Student: What surface of the target, a DUF2141 domain-containing protein from Sphingomonadales, does this minibinder cover?

Tutor: Mostly loops, mixing exposed hydrophobic and charged side chains, plus a patch of strands. All structures and binding effects here are inferred by computation, not observed.

Student: The target sequence is MRTPAICFAALTLSAASPQGNPIVVSVGGVTASKGRVHVDVCPPAKFTREDCPWSAEAPAKAGTTVVTVPGVPAGRYAAQAYYDANDNGKADRNFVGMPTELIGFSNNVKVKLSRPKFEAAAFDHGDGPTRIAFSVRKIP

The starting binder, our first working design, is GEEPELTEEDYREFLRRSEALEREYARLERRLKRLERRGPRGSRKEIEEVERKMERVKAEFRRLMRKYQSPSYKWFIKKRFGQ

Folding the sequences together gives this model.
């Protein structure tokens, strides 16, 4: 008797995230239901310094867009989001050539003249799913 | 030292003024497009007038950005998008 399909189904049932758990991010301030919302989850050493190891995107929904970042190990992180209305993977620019993406950070940290500080944006992620919310907005 | 963070009042003023300038530019763009569709030499002076207004709106927007500019945001965009 051949049972390879049964073994495959059993493996999918055990996906209780042995490598980590999801971070479910509710991104507010999205102005239109077009384009994409992108979320990065960053450990302290990489926040605003290097590319972050966990990310996800979702189609934009005006108001609030939910982006789920899968497979994140337990730890302390900061998150960042941007809204790309034209879905081209590059910074959108306005009529004077300035970036127009709406941007936000966890805990709604406001961007100053220096880099956002990790400790202001930090949240804890444990052994199960984590839910956070913050908004994007136009930044001068 | 560290530069002071923008106040919520500063942010609201920035939004009001920047959005008004963006709307004005959009109106001028639509006017320009209509004039260009009319085509012939008769619209040339009107086109030049609209283009001058558009440049004034751009100059004012740049002035507004210099007043409220956030170098940290520019740094973040350059880092994230390579610009």
């Amino acid at each position: 008797m051949r049972t390879p399909a049964i073994c495959f189904a059993a493996l999918t049932l055990s996906a209780a995230s042995p490598q980590g758990n999801p971070i479910v991010v509710s991104v507010g301030g999205v102005t239109a239901s077009k384009g994409r919302v992108h979320v990065d989850v960053c450990p302290p050493a990489k926040f605003t310094r290097e590319d972050c190891p966990w990310s996800a995107e979702a189609p934009a929904k005006a108001g609030t867009t939910v982006v789920t970042v899968p497979g994140v190990p337990a730890g302390r992180y900061a998150a960042q989001a941007y809204y790309d209305a034209n879905d081209n993977g590059k910074a959108d620019r306005n009529f004077v050539g300035m970036p127009t993406e709406l941007i936000g950070f966890s805990n709604n940290v406001k961007v100053k003249l220096s880099r956002p500080k990790f400790e202001a944006a930090a949240f804890d992620h444990g052994d199960g799913p984590t839910r956070i919310a913050f908004s994007v907005r136009k930044i001068p | 030292g560290e530069e002071p963070e923008l106040t919520e009042e500063d942010y609201r003023e920035f939004l009001r003024r920047s959005e008004a300038l963006e709307r004005e530019y959009a109106r001028l763009e639509r006017r320009l497009k209509r004039l260009e569709r009319r085509g012939p030499r008769g619209s040339r002076k009107e086109i030049e007038e609209v283009e001058r207004k558009m440049e004034r709106v751009k100059a004012e927007f740049r002035r507004l950005m210099r007043k409220y500019q956030s170098p940290s945001y520019k740094w973040f965009i350059k880092k994230r998008f390579g610009q």

What happens with the binder replacements Ser72→Pro and Arg80→Phe?

Tutor: In helix 3, Ser72 hydrogen-bonds to the target backbone from Lys112 to Ser114, and Arg80 to target Tyr82. The pair is expected to reduce affinity. No reliable pose emerges; proline cannot donate serine's hydrogen bonds, though this variant cannot separate the two effects.

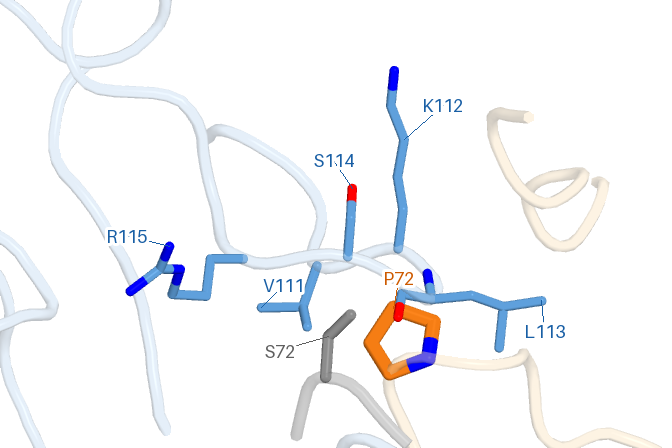
Ser72→Pro on the earlier pose, old side chain gray and new orange, with target Lys112 to Ser114 in blue. In every panel, a dashed line is a polar contact in that particular model; the text counts only contacts that most of the models share.

Student: And Lys58→Val with Ser70→Trp?

Tutor: Lys58 lies against target Phe95 and Val96, while Ser70 hydrogen-bonds to the backbone of target Lys112. This variant comes out behind in the prediction, its placement uncertain. Tryptophan may be too bulky for that loop, or valine too short.

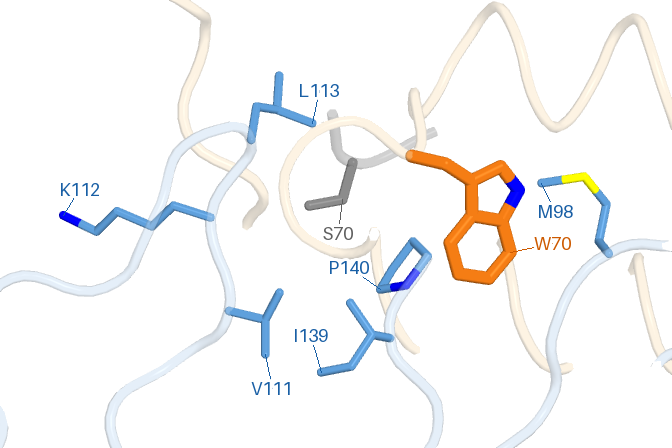
Ser70→Trp near target Lys112 and Leu113.

Student: What about Phe14→Leu and Ile77→Tyr?

Tutor: Phe14, in helix 1, touches target Lys138 and Pro140; Ile77, in helix 3, touches target Pro99. Predicted affinity is about the same. Leu14 has no lasting contact, while Tyr77 adds hydrogen bonds to target Glu101, so loss and gain may cancel. Neither is kept.

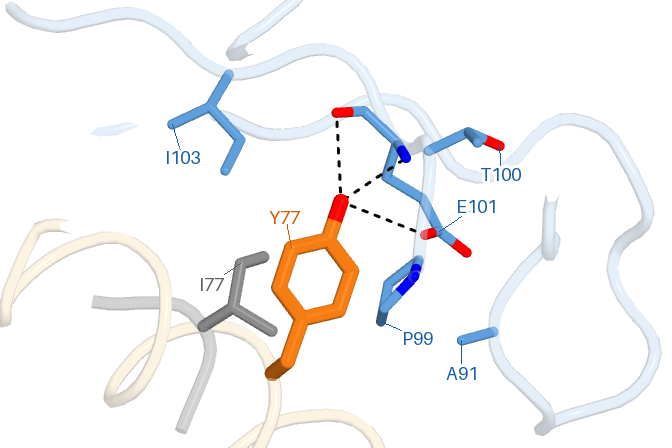
Ile77→Tyr with target Ala91, Pro99 and Glu101.

Student: Tyr25→Val together with Lys58→Ile?

Tutor: Both original residues meet target Phe95, from helices 1 and 2 respectively. The variant is less likely to bind, by the model. Its contacts are unresolved, but shorter, branched side chains might cover that ring poorly.

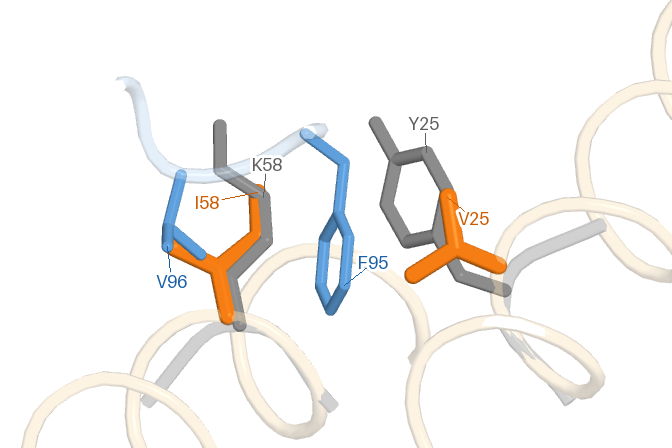
Tyr25→Val and Lys58→Ile on the earlier pose, beside target Phe95 and Val96.

Student: How does Leu21→Val fare?

Tutor: Leu21, in helix 1, only grazes target Phe95. The modelled interaction gets weaker, with no dependable pose. So marginal a contact explains little; valine may support the helix less well.

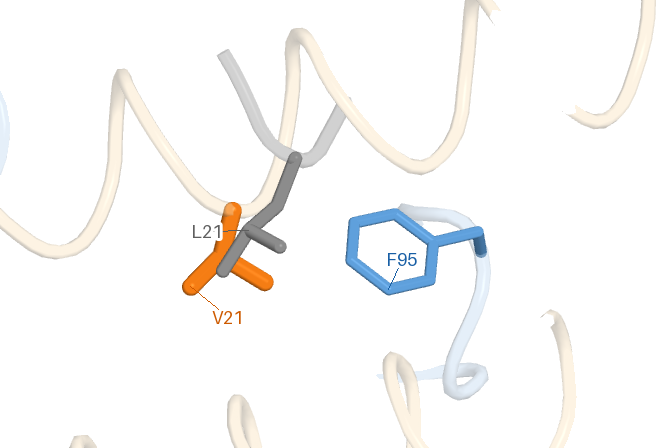
Leu21→Val near target Phe95.

Student: And Phe61→Val?

Tutor: Phe61, in helix 2, rests against target Phe95 and Val96. Valine is predicted to destabilize the complex. The geometry is uncertain, but it probably cannot reach across this hydrophobic loop as a ring can.

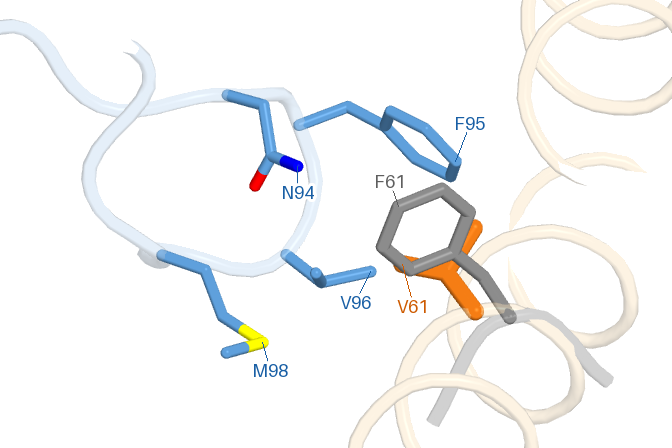
Phe61→Val on the earlier pose, with target Phe95 and Val96.

Student: What does Phe81→Ile do?

Tutor: Phe81 ends helix 3, touching target Tyr82, Lys90 and Ala91. The prediction is roughly level, so the working design stays. Ile81 makes no consistent contact, but new salt bridges from binder Lys79 and Arg80 to target Asp51 and Asp84 may compensate.

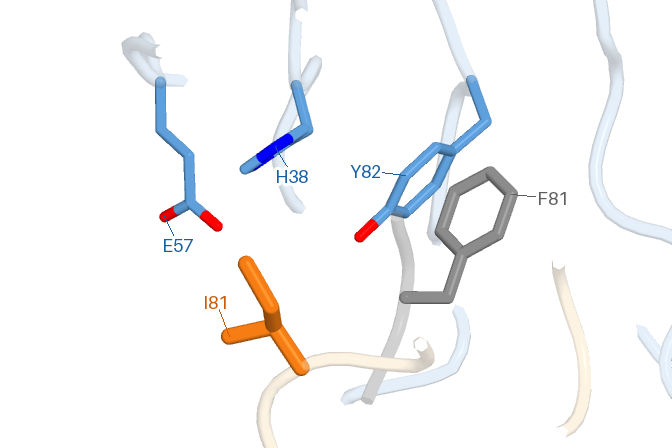
Phe81→Ile near target Tyr82, with the old binder laid onto the new pose.

Student: What about Arg80→Phe alone?

Tutor: Arg80 both leans on target Tyr82 and hydrogen-bonds to it. This replacement is expected to enhance affinity greatly, and it enters the working design. The pose shifts, seating Phe80 against target Gln80, Tyr82, Ile103 and Phe105. That largely hydrophobic strand patch probably suits a ring better than a charge. It also implicates Pro72 in the earlier pairing.

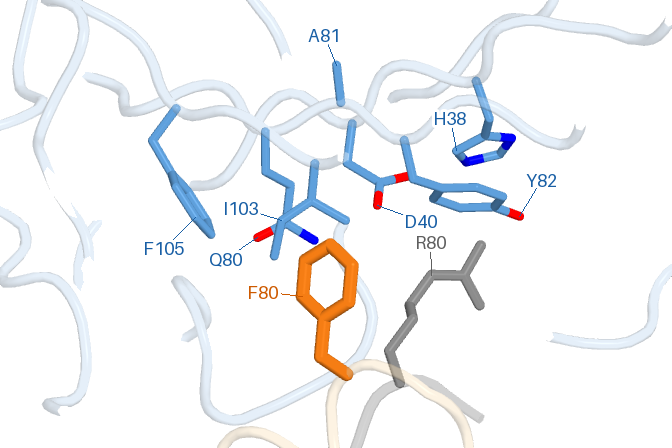
Arg80→Phe with target Gln80, Tyr82, Ile103 and Phe105.

Student: From there, Met65→Val and Tyr68→Glu?

Tutor: In helix 2, Met65 now contacts target Met98, Leu113 and Pro140, and Tyr68 brushes that leucine. The variant falls far behind in the prediction and cannot be placed reliably. Shortening one side chain and charging the other plausibly suits this nonpolar surface badly.

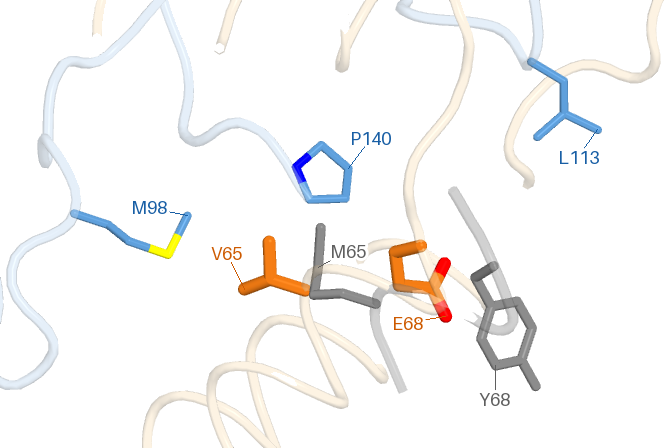
Met65→Val and Tyr68→Glu near target Met98, Leu113 and Pro140.

Student: And Tyr11→Phe with Tyr68→Phe?

Tutor: Tyr11, in helix 1, lies along target Lys112, while Tyr68 skims target Leu113. The modelled interaction gets much weaker, without a trustworthy pose. Only two hydroxyls are removed, and the contacts don't explain the result.

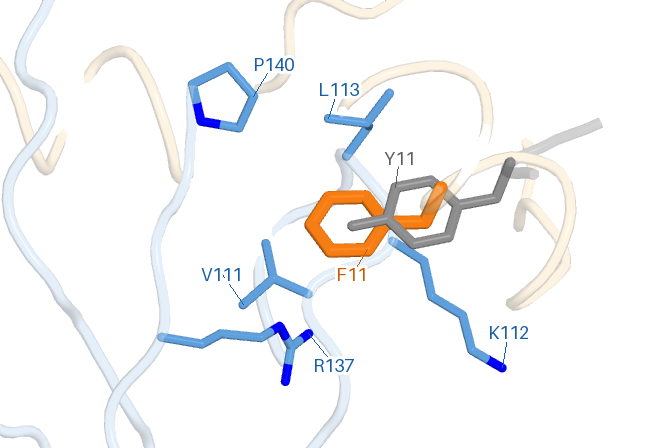
Tyr11→Phe near target Lys112 and Pro140.

Student: What follows from Trp75→Gln?

Tutor: Trp75, in helix 3, sits against target Arg49. Expected affinity hardly changes, and the working design stands. Gln75 hydrogen-bonds to target Arg115, perhaps making up for the lost packing.

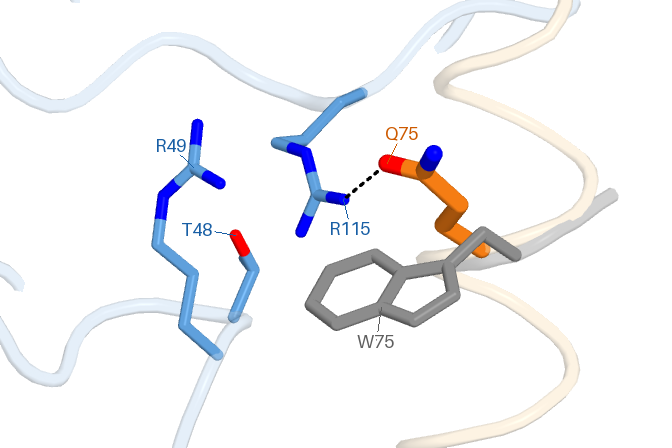
Trp75→Gln with target Arg49 and Arg115.

Student: And Leu6→Tyr?

Tutor: Leu6, in the opening loop, touches target Lys112 and Leu113, with a backbone hydrogen bond to the lysine. Tyrosine is predicted to destabilize the complex substantially. It keeps only the Leu113 contact, and binder Met65 and Ser70 lose contacts with that leucine, suggesting the larger ring disturbs the local fit.

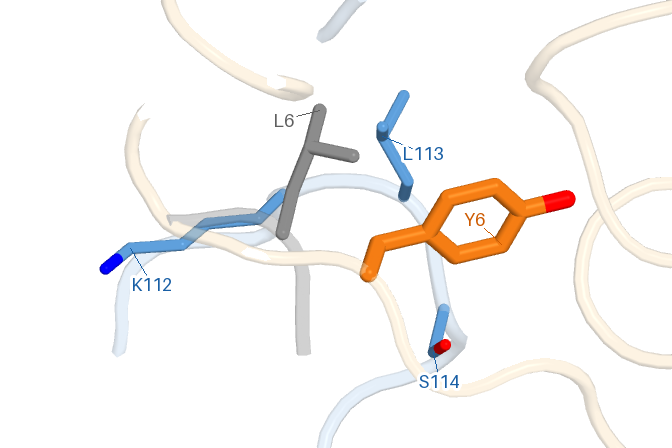
Leu6→Tyr beside target Lys112 and Leu113.

Student: How about Met65→Phe and Tyr68→Phe?

Tutor: Met65 spans target Met98, Leu113 and Pro140, with Tyr68 at the leucine's edge. By the model, this variant is far less likely to bind. The pose moves, Phe65 misses target Leu113, and several contacts with target Lys112 disappear. Flexible methionine may fit better, but every variant lacking Tyr68 also falls behind, so the cause is ambiguous.

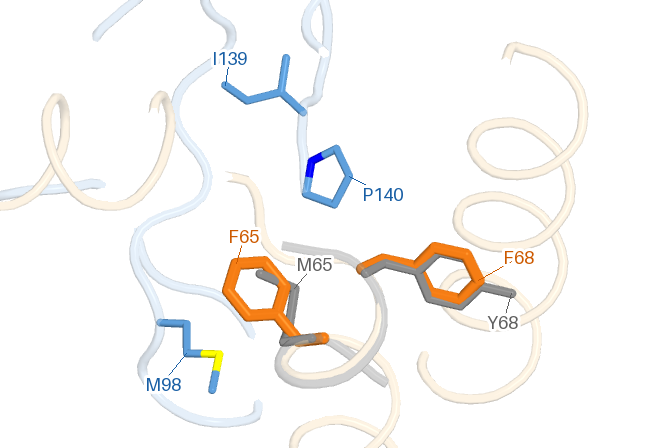
Met65→Phe and Tyr68→Phe near target Met98 and Pro140, with the old binder on the new pose.

Student: What about Trp75→Gln with Lys79→Asp?

Tutor: Both original residues touch target Arg49, and Lys79 also meets target Glu50. The variant comes out ahead in the prediction and becomes the working design. Asp79 forms a salt bridge with target Arg115 and a backbone hydrogen bond with Glu50, while Gln75 hardly reaches the target. Since glutamine alone changes little, the likely contributor is aspartate, placing negative charge beside two arginines.

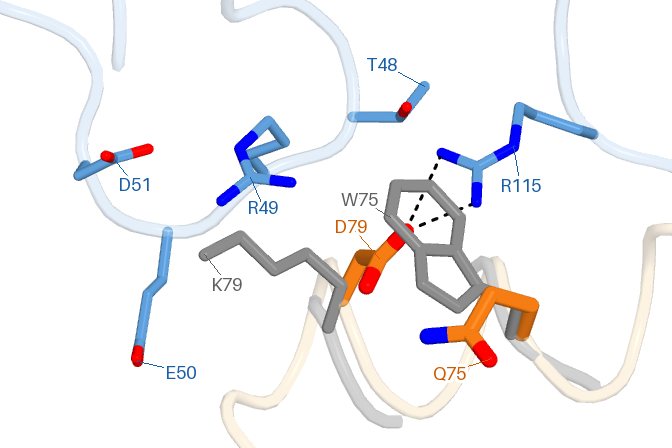
Trp75→Gln and Lys79→Asp with target Arg49, Glu50 and Arg115.

Student: Then Asp79→Asn and Phe81→Leu?

Tutor: Asp79 holds that salt bridge, and Phe81 now touches target Pro99 and Ile103. These replacements are expected to reduce affinity. Asn79 loses the bridge and backbone bond, while Leu81 keeps only the proline contact. Either loss could matter.

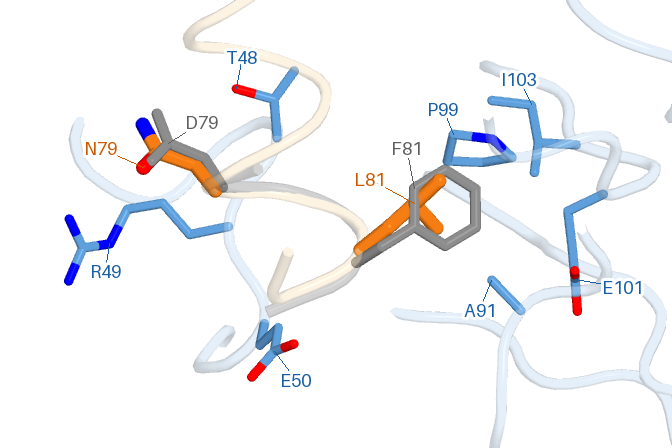
Asp79→Asn and Phe81→Leu near target Arg49, Pro99 and Ile103.

Student: Leu6→Phe with Phe76→Ile?

Tutor: Leu6 engages target Lys112 and Leu113; Phe76, in helix 3, nestles among target Thr48, Phe105, Arg115, Pro116 and Ile139. The modelled interaction weakens sharply. Phe6 moves to target Pro140, and Ile76 makes only glancing contacts. An underfilled pocket and a displaced loop may both contribute.

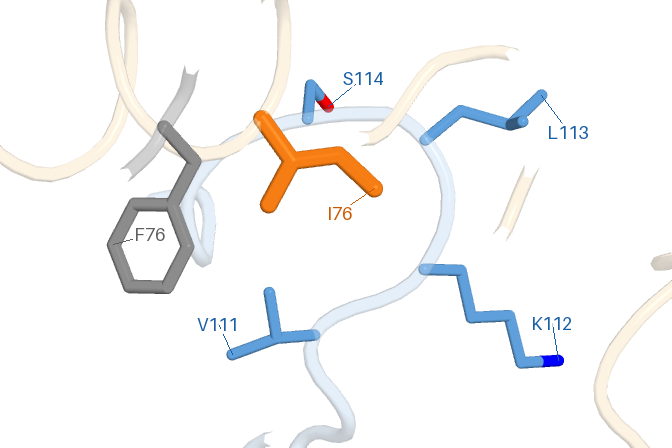
Phe76→Ile near target Val111 to Ser114, with the old binder on the new pose.

Student: And Phe14→Tyr with Phe61→Tyr?

Tutor: Phe14 contacts target Leu113 and Pro140, and Phe61 target Phe95 and Val96. The pair is predicted to stabilize the complex and joins the working design. Both rings keep their partners. Elsewhere, binder Leu15 and Tyr73 gain contacts with target Pro140 while some other contacts vanish, so subtle repacking may be responsible. Neither replacement can be credited alone.

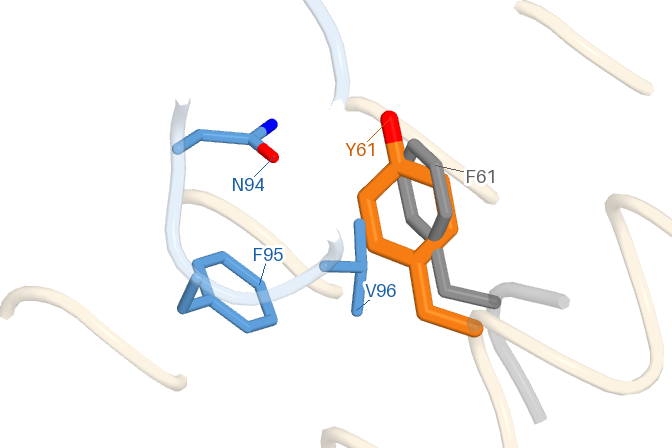
Phe61→Tyr beside target Asn94, Phe95 and Val96.

Student: What about Phe76→Asn and Gly82→Ile?

Tutor: Phe76 fills its pocket beside target Phe105 and Pro116; Gly82, in the tail, just reaches target Glu50. A large reduction in affinity is expected. Both new residues make only faint contacts, and binder Asp79 and Phe80 lose their backbone hydrogen bonds to the target. Losing the ring probably loosens helix 3, although Ile82 may contribute.

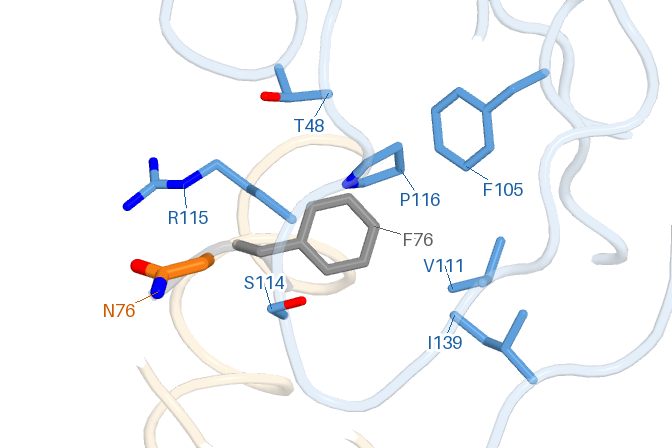
Phe76→Asn with target Thr48, Phe105, Arg115 and Pro116.

Student: Which design is best overall?

Tutor: The one carrying Phe14→Tyr, Phe61→Tyr, Trp75→Gln, Lys79→Asp and Arg80→Phe, which is far ahead of the start in the prediction. Its sequence is GEEPELTEEDYREYLRRSEALEREYARLERRLKRLERRGPRGSRKEIEEVERKMERVKAEYRRLMRKYQSPSYKQFIKDFFGQ

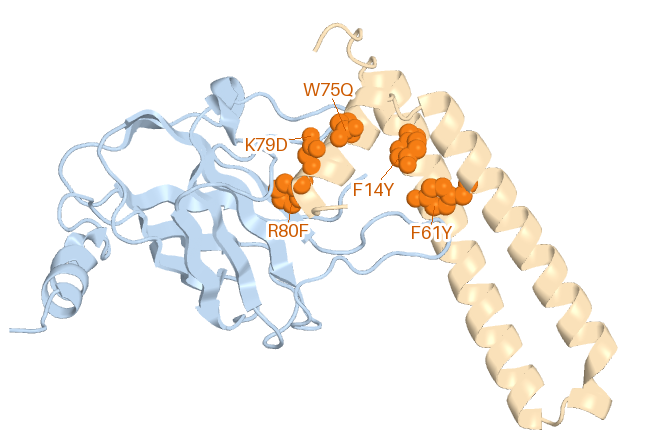
The final complex, target pale blue and binder pale orange, with side chains that differ from the start as orange spheres.

Student: So what does this target want from a binder?

Tutor: The predictions most clearly favor phenylalanine at binder position 80, on the hydrophobic strands. Paired replacements also support phenylalanine at 76 and aspartate at 79, beside the target's arginines. Aromatic rings at 14 and 61, preferably tyrosines together, cover target Pro140 and Phe95, with leucine at 6 and methionine at 65 adding nonpolar contacts. Positions 75 and 81 appear more tolerant. The predictions disfavor rings at 6 and valine at 21 or 61, and, less certainly, proline at 72 or losing the tyrosines at 11 and 68.